A minibinder against a Burkholderia antirestriction protein

The starting design was a helical minibinder of 70 residues, modelled with its first and fourth helices and a connecting loop lying against an antirestriction protein from Burkholderia. Every effect described here rests on how a computer prediction judged the interface, so structures and outcomes alike were computed rather than measured.

The target sequence: MIAANSAEQRDINARLVGTAQRSRFLVDLFGTRLSIAGEARVFGCARRLSTDYTGGYWNFYRLPNGSGYLAPEVPPASGKFDVCIAANSYEGSVSADAFGIIVTSYVLNGLVFDLAQRRLDCDVLADKYHALVNYAKQHDERIEILRAID

The starting binder: MSVEEQIEQVLAERQRLEAEFPKVPAAAGLIDEPVPDEELRSPGMQAALARFHKLMHRFVDLVRIRKEQR

Folding the sequences together gives this model.
Amino acid sequence: MIAANSAEQRDINARLVGTAQRSRFLVDLFGTRLSIAGEARVFGCARRLSTDYTGGYWNFYRLPNGSGYLAPEVPPASGKFDVCIAANSYEGSVSADAFGIIVTSYVLNGLVFDLAQRRLDCDVLADKYHALVNYAKQHDERIEILRAID
Amino acid sequence: MSVEEQIEQVLAERQRLEAEFPKVPAAAGLIDEPVPDEELRSPGMQAALARFHKLMHRFVDLVRIRKEQR
């Protein structure tokens, strides 16, 4: 029996964004107005949520449901990010992929809030947030991700 | 109370919270701005963070509900 499910699951779930398409991805995820600010907030949020984050290259992933996320390419030497979130008392250790989903979820939620406070349309960005959370519910690390963003 | 009224209530509560705790968005990780450890760990900031977190979740849910009603 071949291990086709893992390879096919990657092809129909999250898709790695090619280098030439990274700017388009940021616009698609955060909108034109927030594409630069959104990416910067991902890096800032990563610094706030894990002392294990020390920079490095991030991969961008499109989801089949129209949302997406960013995630560090290389995990810490331990293999996982220790995440500490004071706001909901979450502490846990997650893969780079799950860490990226957690960080991206917080950033999307915060940007929805900021747009609304400025009296700007936030519906599209809210859709991105909810679609990412729906994807997270199917993730291998769903228990840790959902606890972290709760 | 209508969903629109609940949205306005949440936005107003955020404004009051940020007036008292101007660094709460940075402490929540939304803005890349340093927050001194002593300030971050204070009981007041911890309570404000928890409340801000709940407001963020309530707000994004209200936005979804409003869209579904339109």
């Amino acid at each position: 029996m071949i291990a086709a499910n893992s390879a096919e699951q990657r092809d129909i779930n999250a898709r790695l964004v090619g280098t030439a398409q990274r700017s388009r991805f940021l616009v698609d995820l955060f909108g034109t107005r927030l594409s630069i600010a959104g990416e910067a907030r991902v890096f800032g949020c990563a610094r706030r949520l894990s002392t294990d984050y020390t920079g490095g290259y991030w991969n961008f992933y499109r989801l089949p449901n129209g949302s997406g996320y960013l995630a560090p390419e290389v995990p810490p030497a331990s293999g996982k990010f220790d995440v500490c979130i004071a706001a909901n008392s979450y502490e846990g250790s997650v893969s780079a992929d799950a860490f990226g989903i957690i960080v991206t979820s917080y950033v999307l939620n915060g940007l929805v809030f900021d747009l609304a406070q400025r009296r700007l349309d936030c519906d599209v960005l809210a859709d991105k947030y909810h679609a990412l959370v729906n994807y997270a519910k199917q993730h291998d690390e769903r228990i840790e991700i959902l606890r972290a963003i709760d | 109370m209508s969903v629109e009224e609940q949205i306005e209530q949440v936005l107003a509560e955020r404004q009051r919270l940020e007036a008292e705790f101007p660094k709460v968005p940075a402490a929540a990780g939304l803005i890349d701005e340093p927050v001194p450890d002593e300030e971050l760990r204070s009981p007041g900031m911890q309570a404000a963070l928890a409340r801000f977190h709940k407001l963020m979740h309530r707000f994004v849910d209200l936005v979804r509900i409003r869209k579904e009603q339109r």

On the binder's first helix, V10, L11 and R14 gathered around the target's F113, while E8 and R14 formed salt bridges to the target's R119 and D114. The binder's loop residue D32 paired with the target's R47. The fourth helix ran from the target's A87, past F113, to an acidic patch at D123 and D127. Each mutant was compared with the incumbent, the best design so far, and all changes were made to the binder.

The first mutant carried R14D, D32S and V63I, and its predicted binding was weaker. Aspartate at 14 gave up the salt bridge to the target's D114, though it hydrogen-bonded to Q117. Serine at 32 lost the bridge to the target's R47, while isoleucine at 63 kept valine's partners. The lost charge pairs seemed the likeliest cause.

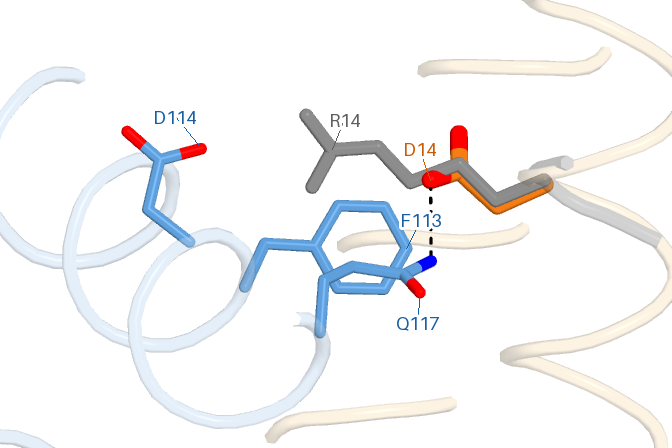
R14D beside the target's F113, D114 and Q117, with the old side chain gray, the new one orange and target residues blue. In every panel, a dashed line is a polar contact in that particular model; the text counts only contacts that most of the models share.

With L40E, V63S and R66H, predicted binding stayed about the same. Position 40 lay away from the interface. Serine at 63 only grazed the target's C122 and A126, and histidine at 66 dropped the salt bridge to D123. The binder's K67 moved against that aspartate, perhaps compensating.

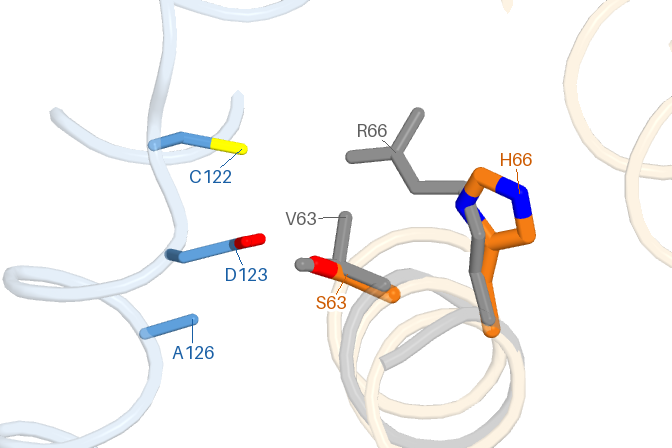
V63S and R66H with the target's C122, D123 and A126.

L11Y, L55M and V60Y together were expected to hurt badly. The mutant could not be placed on the target with confidence, so its contacts could not be read. Valine at 60 had been enclosed by the target's N109, A126, Y129 and H130, where tyrosine may have been too large, but the other changes could also have contributed.

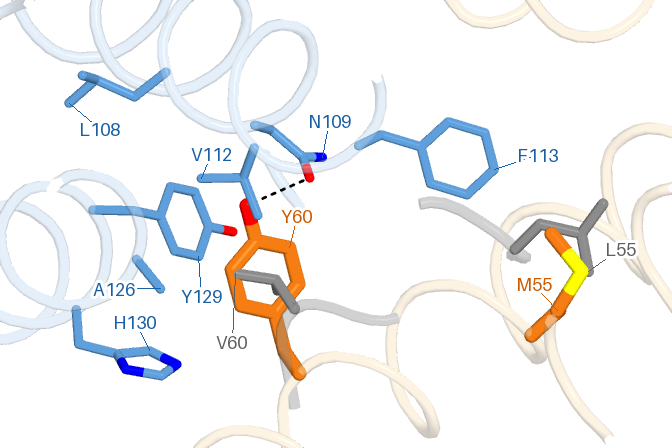
V60Y and L55M with target residues including N109, F113, Y129 and H130.

Predicted binding was weaker for R14L, A26Q and F52Y. Leucine at 14 still met the target's F113 but could not pair with D114, and tyrosine at 52 largely withdrew from F113. Glutamine at 26 preserved a backbone hydrogen bond to the target's R48. As in the first mutant, losing the binder's R14 accompanied a setback, though again with other changes present.

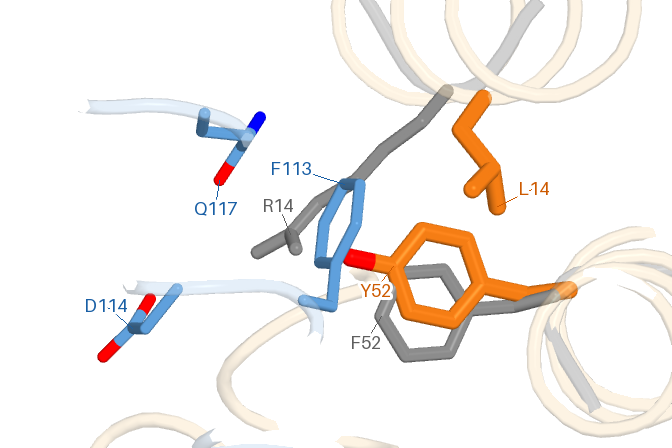
R14L and F52Y near the target's F113, D114 and Q117.

The next mutant combined D32G, V60T and V63R, and predicted binding was much weaker. Glycine abandoned the target's R47. Threonine at 60 hydrogen-bonded to the target's N109 but lost A126 and the backbone bond to H130. Arginine at 63 paired with the target's D123 while the binder's R66 and R70 let go of it, so the new bridge apparently just displaced existing ones.

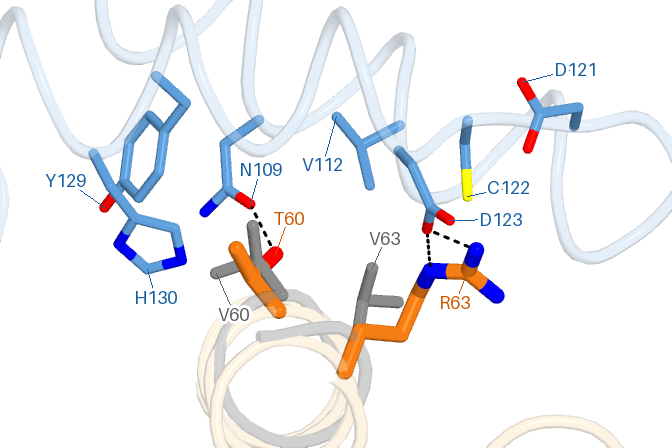
V60T and V63R with target residues including N109, D123, Y129 and H130.

Q15H, Q46W and M56Y were expected to hurt a great deal. Histidine at 15 remained marginal, tryptophan at 46 settled against the target's A86, and tyrosine at 56 added the target's Y106 to methionine's partners, N109 and F113. These added contacts did not explain the decline.

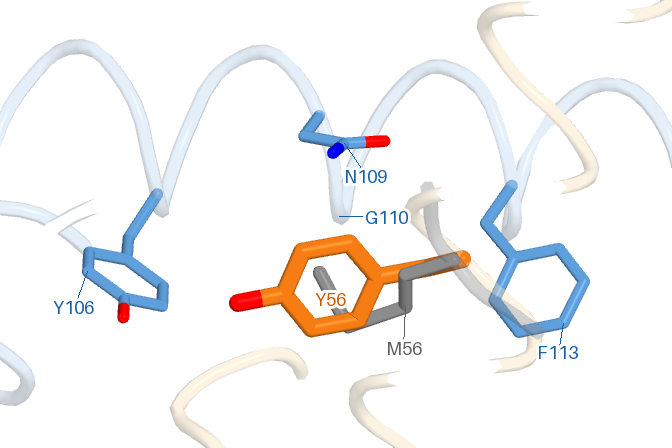
M56Y among the target's Y106, N109, G110 and F113.

For I31D, L55P and V60T, predicted binding was far weaker. Proline at 55 lost the target's F113 and, lacking a backbone amide hydrogen, probably disturbed the fourth helix. Threonine again brought a hydroxyl to the target's N109 and lost the backbone bond to H130. Aspartate at 31 made little contact, and the neighbouring binder residue D32 lost its bridge to the target's R47.

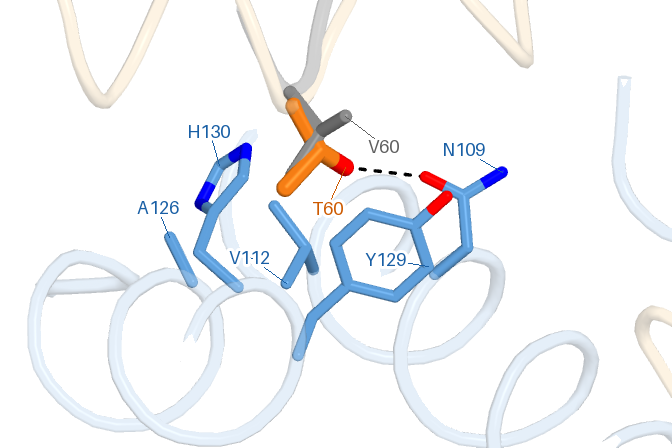
V60T with the target's N109, V112, A126, Y129 and H130.

The pair V60I and D61E left predicted binding essentially unchanged. Isoleucine kept valine's contacts and reached the target's V112 as well, while glutamate at 61 stayed at the fringe of H130. The pocket around position 60 appeared to have room for a slightly larger aliphatic side chain.

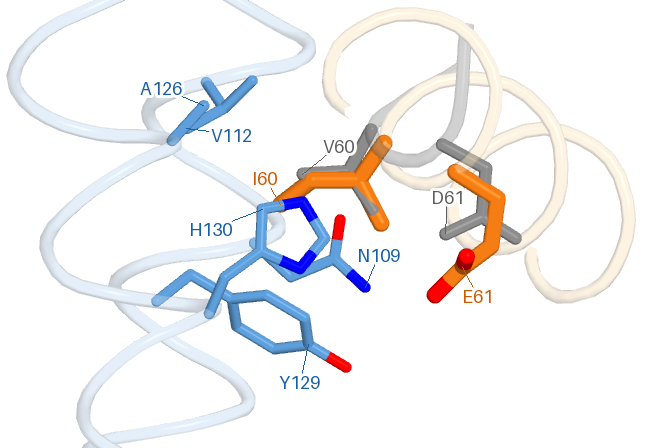
V60I and D61E with the target's N109, V112, A126, Y129 and H130.

E18G, L30A and I31W were expected neither to help nor to hurt. Position 18 had little contact to lose. Alanine at 30 left the target's G110, while tryptophan at 31 came to rest on the target's R41, so a loss and a gain in the loop may have offset each other.

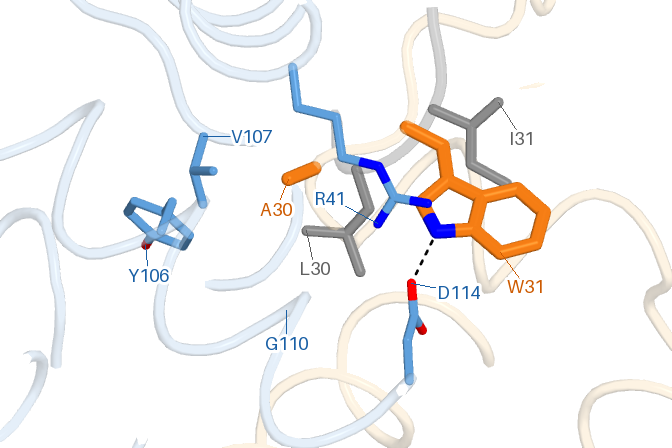
L30A and I31W with target residues including R41 and G110.

A mutant with V10E and R64L had weaker predicted binding. Glutamate at 10 drew away from the target's F113, whose ring is a poor partner for a carboxylate. Leucine at 64 kept the target's H130 and added A126, but the binder's V60 lost its hold on H130. Either site could have been responsible.

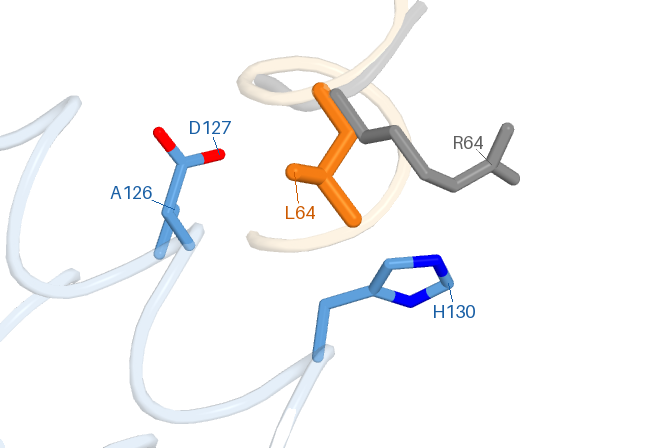
R64L beside the target's A126, D127 and H130.

E18T with D61E made no appreciable difference to predicted binding. Threonine lost a faint contact with the target's Q117, and glutamate, like aspartate before it, only brushed H130. Both positions looked peripheral, and the starting design remained the incumbent.

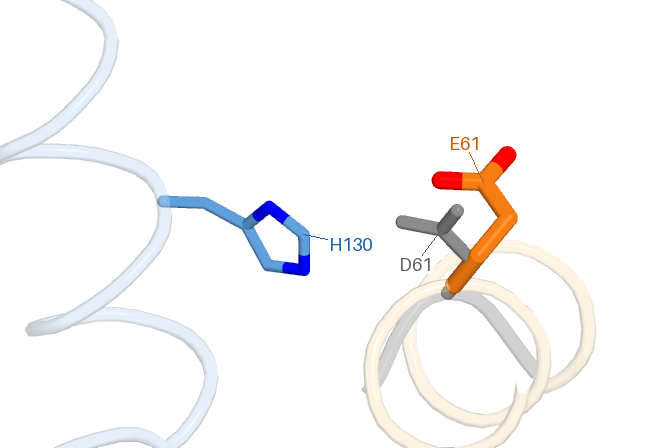
D61E next to the target's H130.

When L11F, L30P and M56I were combined, predicted binding became much weaker. Phenylalanine at 11 and isoleucine at 56 kept the partners of the residues they replaced, but proline at 30 left the target's G110. The salt bridges from the binder's E8 to the target's R119 and from the binder's D32 to the target's R47 both disappeared. Extra bulk in the first helix or a stiffer loop may have shifted the fit.

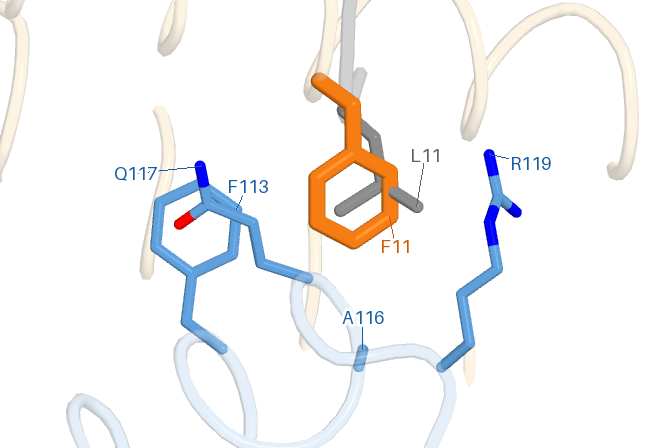
L11F with the target's F113, A116, Q117 and R119.

L49N, M56R and V60I gave stronger predicted binding, and this mutant became the incumbent. Asparagine at 49 loosened the contact with the target's A87. Arginine at 56 lay along the target's Y106, N109 and F113, and isoleucine at 60 again reached V112. Tyrosine at 56 had met the same residues in a much weaker mutant, so arginine's flexibility, or its positive charge near aromatic rings, may have mattered. Since V60I had been neutral alongside D61E, the gain plausibly involved the other changes, although none was isolated.

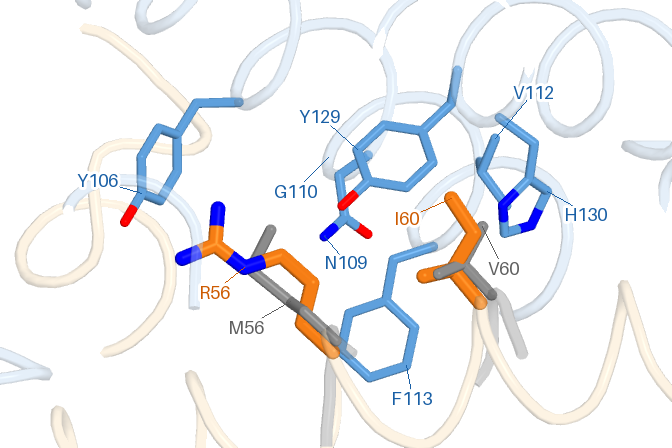
V60I and M56R with target residues including Y106, N109, V112 and F113.

On this new background, L11I, D32Y and F59W were expected to hurt severely. Isoleucine at 11 traded the target's A116 for Q117, and tyrosine at 32 forfeited the salt bridge to the target's R47. Tryptophan at 59 kept the target's V112, F113 and A116 but lost C122. The missing charge pair and a poorer fit around A116 were both plausible causes.

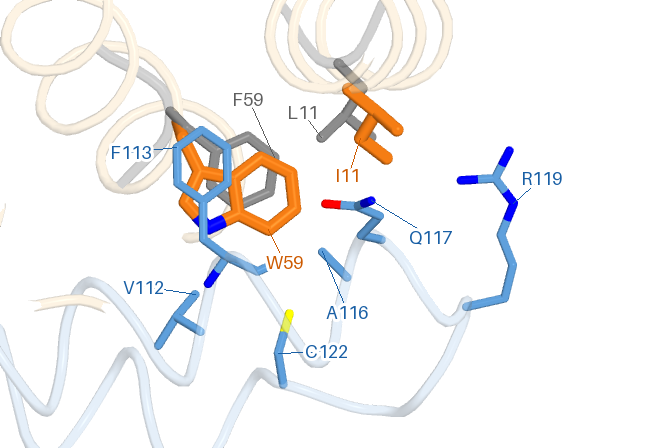
F59W and L11I with target residues including V112, F113, A116 and C122.

Predicted binding was also far weaker with E8M, D32E and L55R. Methionine could not maintain the salt bridge to the target's R119, whereas glutamate at 32 preserved the one to the target's R47. Arginine at 55 scarcely met the target's F113, much like leucine in the incumbent, and the binder's F59 lost C122. The broken bridge at position 8 was the clearest loss, though it may not explain so large a drop.

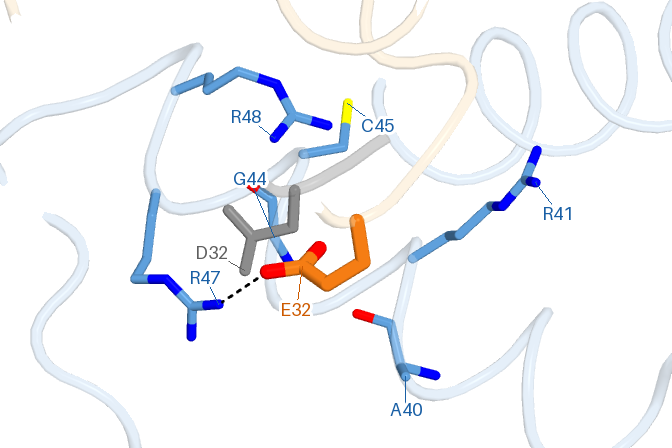
D32E with target residues including R41, G44, R47 and R48.

L30Y, R64N and K67R were expected to hurt. Tyrosine at 30 retained the target's G110 and a backbone bond to the target's R41, and asparagine at 64 still met H130. Arginine at 67 kept the salt bridge to the target's D127 but lost lysine's close packing there. These small differences offered little explanation.

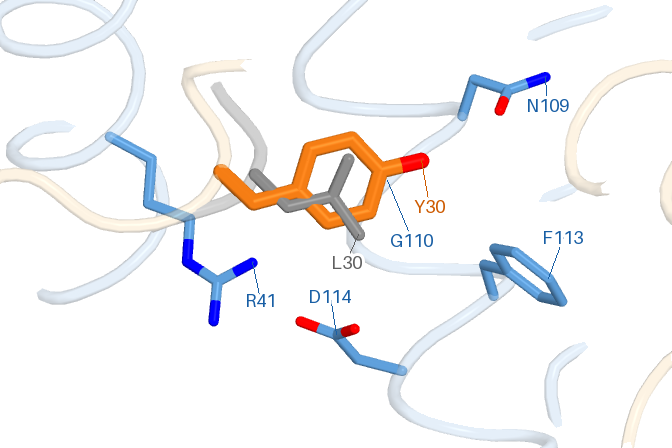
L30Y with target residues including R41, G110 and F113.

After L55N and R70L, predicted binding was about level with the incumbent's. Asparagine at 55 stayed at the edge of the target's F113, and leucine at 70 gave up what was by then only a faint contact with D123. Neither original side chain seemed essential on this background.

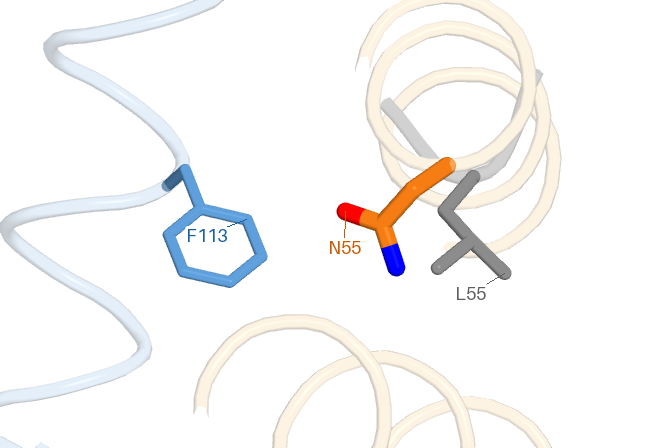
L55N beside the target's F113.

K54R and H57N were expected to help, and the mutant took over as the incumbent. Position 54 made no lasting contact with either side chain. Asparagine at 57 kept histidine's hydrogen bond to the backbone of the target's I149 and added one to N109, as an amide that both donates and accepts can do. It left the target's D150, against which the binder's H53 packed once more. The contacts pointed to H57N, although it was never tested alone.

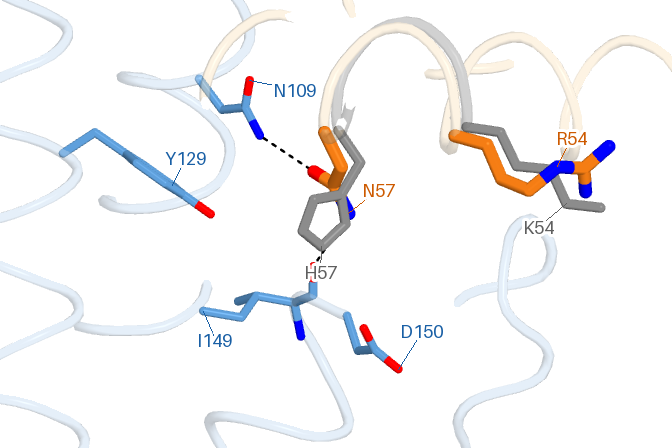
H57N and K54R with the target's N109, Y129, I149 and D150.

With E33V and A50V, predicted binding hardly moved. Position 33 stayed clear of the target, and valine at 50 made firmer contact with the target's A87 without evident benefit. The incumbent was kept.

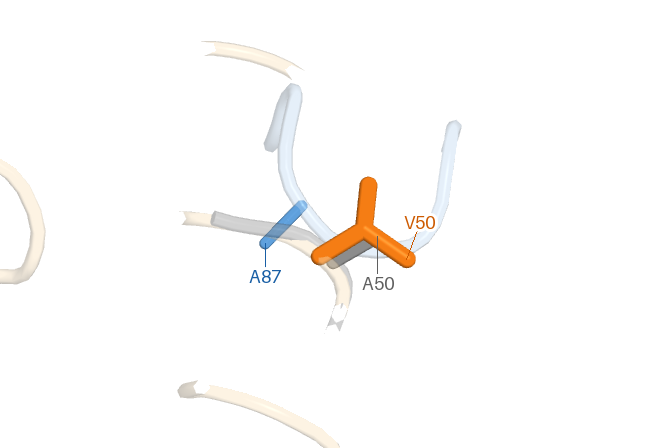
A50V beside the target's A87.

The best design overall therefore carried L49N, K54R, M56R, H57N and V60I, all on the fourth helix. Its predicted binding was much stronger than the starting design's, and its interface was modelled with confidence.

The final binder: MSVEEQIEQVLAERQRLEAEFPKVPAAAGLIDEPVPDEELRSPGMQAANARFHRLRNRFIDLVRIRKEQR

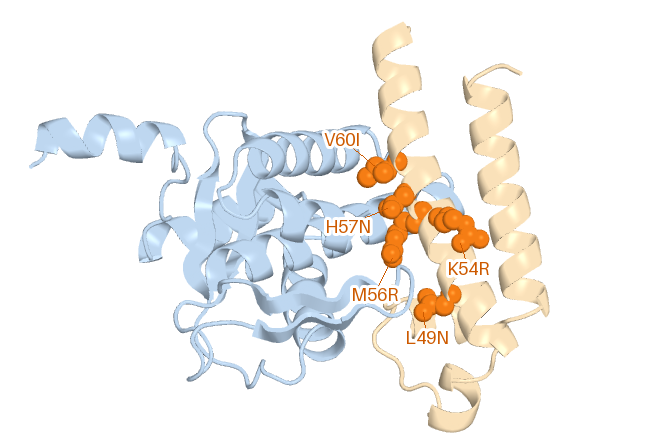
The whole final complex, with the target pale blue, the binder pale orange and the side chains that differ from the start as orange spheres.

Taken together, the predictions favored a binder whose fourth helix covered the target's Y106, N109, V112 and F113 with a mixture of nonpolar and hydrogen-bonding side chains. That meant phenylalanines at binder positions 52 and 59, a long, flexible arginine at 56, an asparagine at 57 linking the target's N109 and I149, and isoleucine or valine at 60. The binder's H53 stayed against the target's Y106 and D150 throughout the opening and final designs.

Around this core, the favored designs kept the binder's L11 by the target's A116, R14 by F113 and Q117, and R64 by H130. They also kept complementary charges, with the binder's E8 facing the target's R119, D32 facing R47 and R48, and K67 facing D127. Binder positions 18, 33, 40, 61 and 70 appeared tolerant of change.

The predictions argued against replacing binder residues 11, 14, 32 or 64, against tyrosine or isoleucine at 56, threonine or tyrosine at 60, and proline at 30 or 55. Because changes always came in groups, these remain inferences, but extra bulk and extra contacts did not reliably strengthen predicted binding.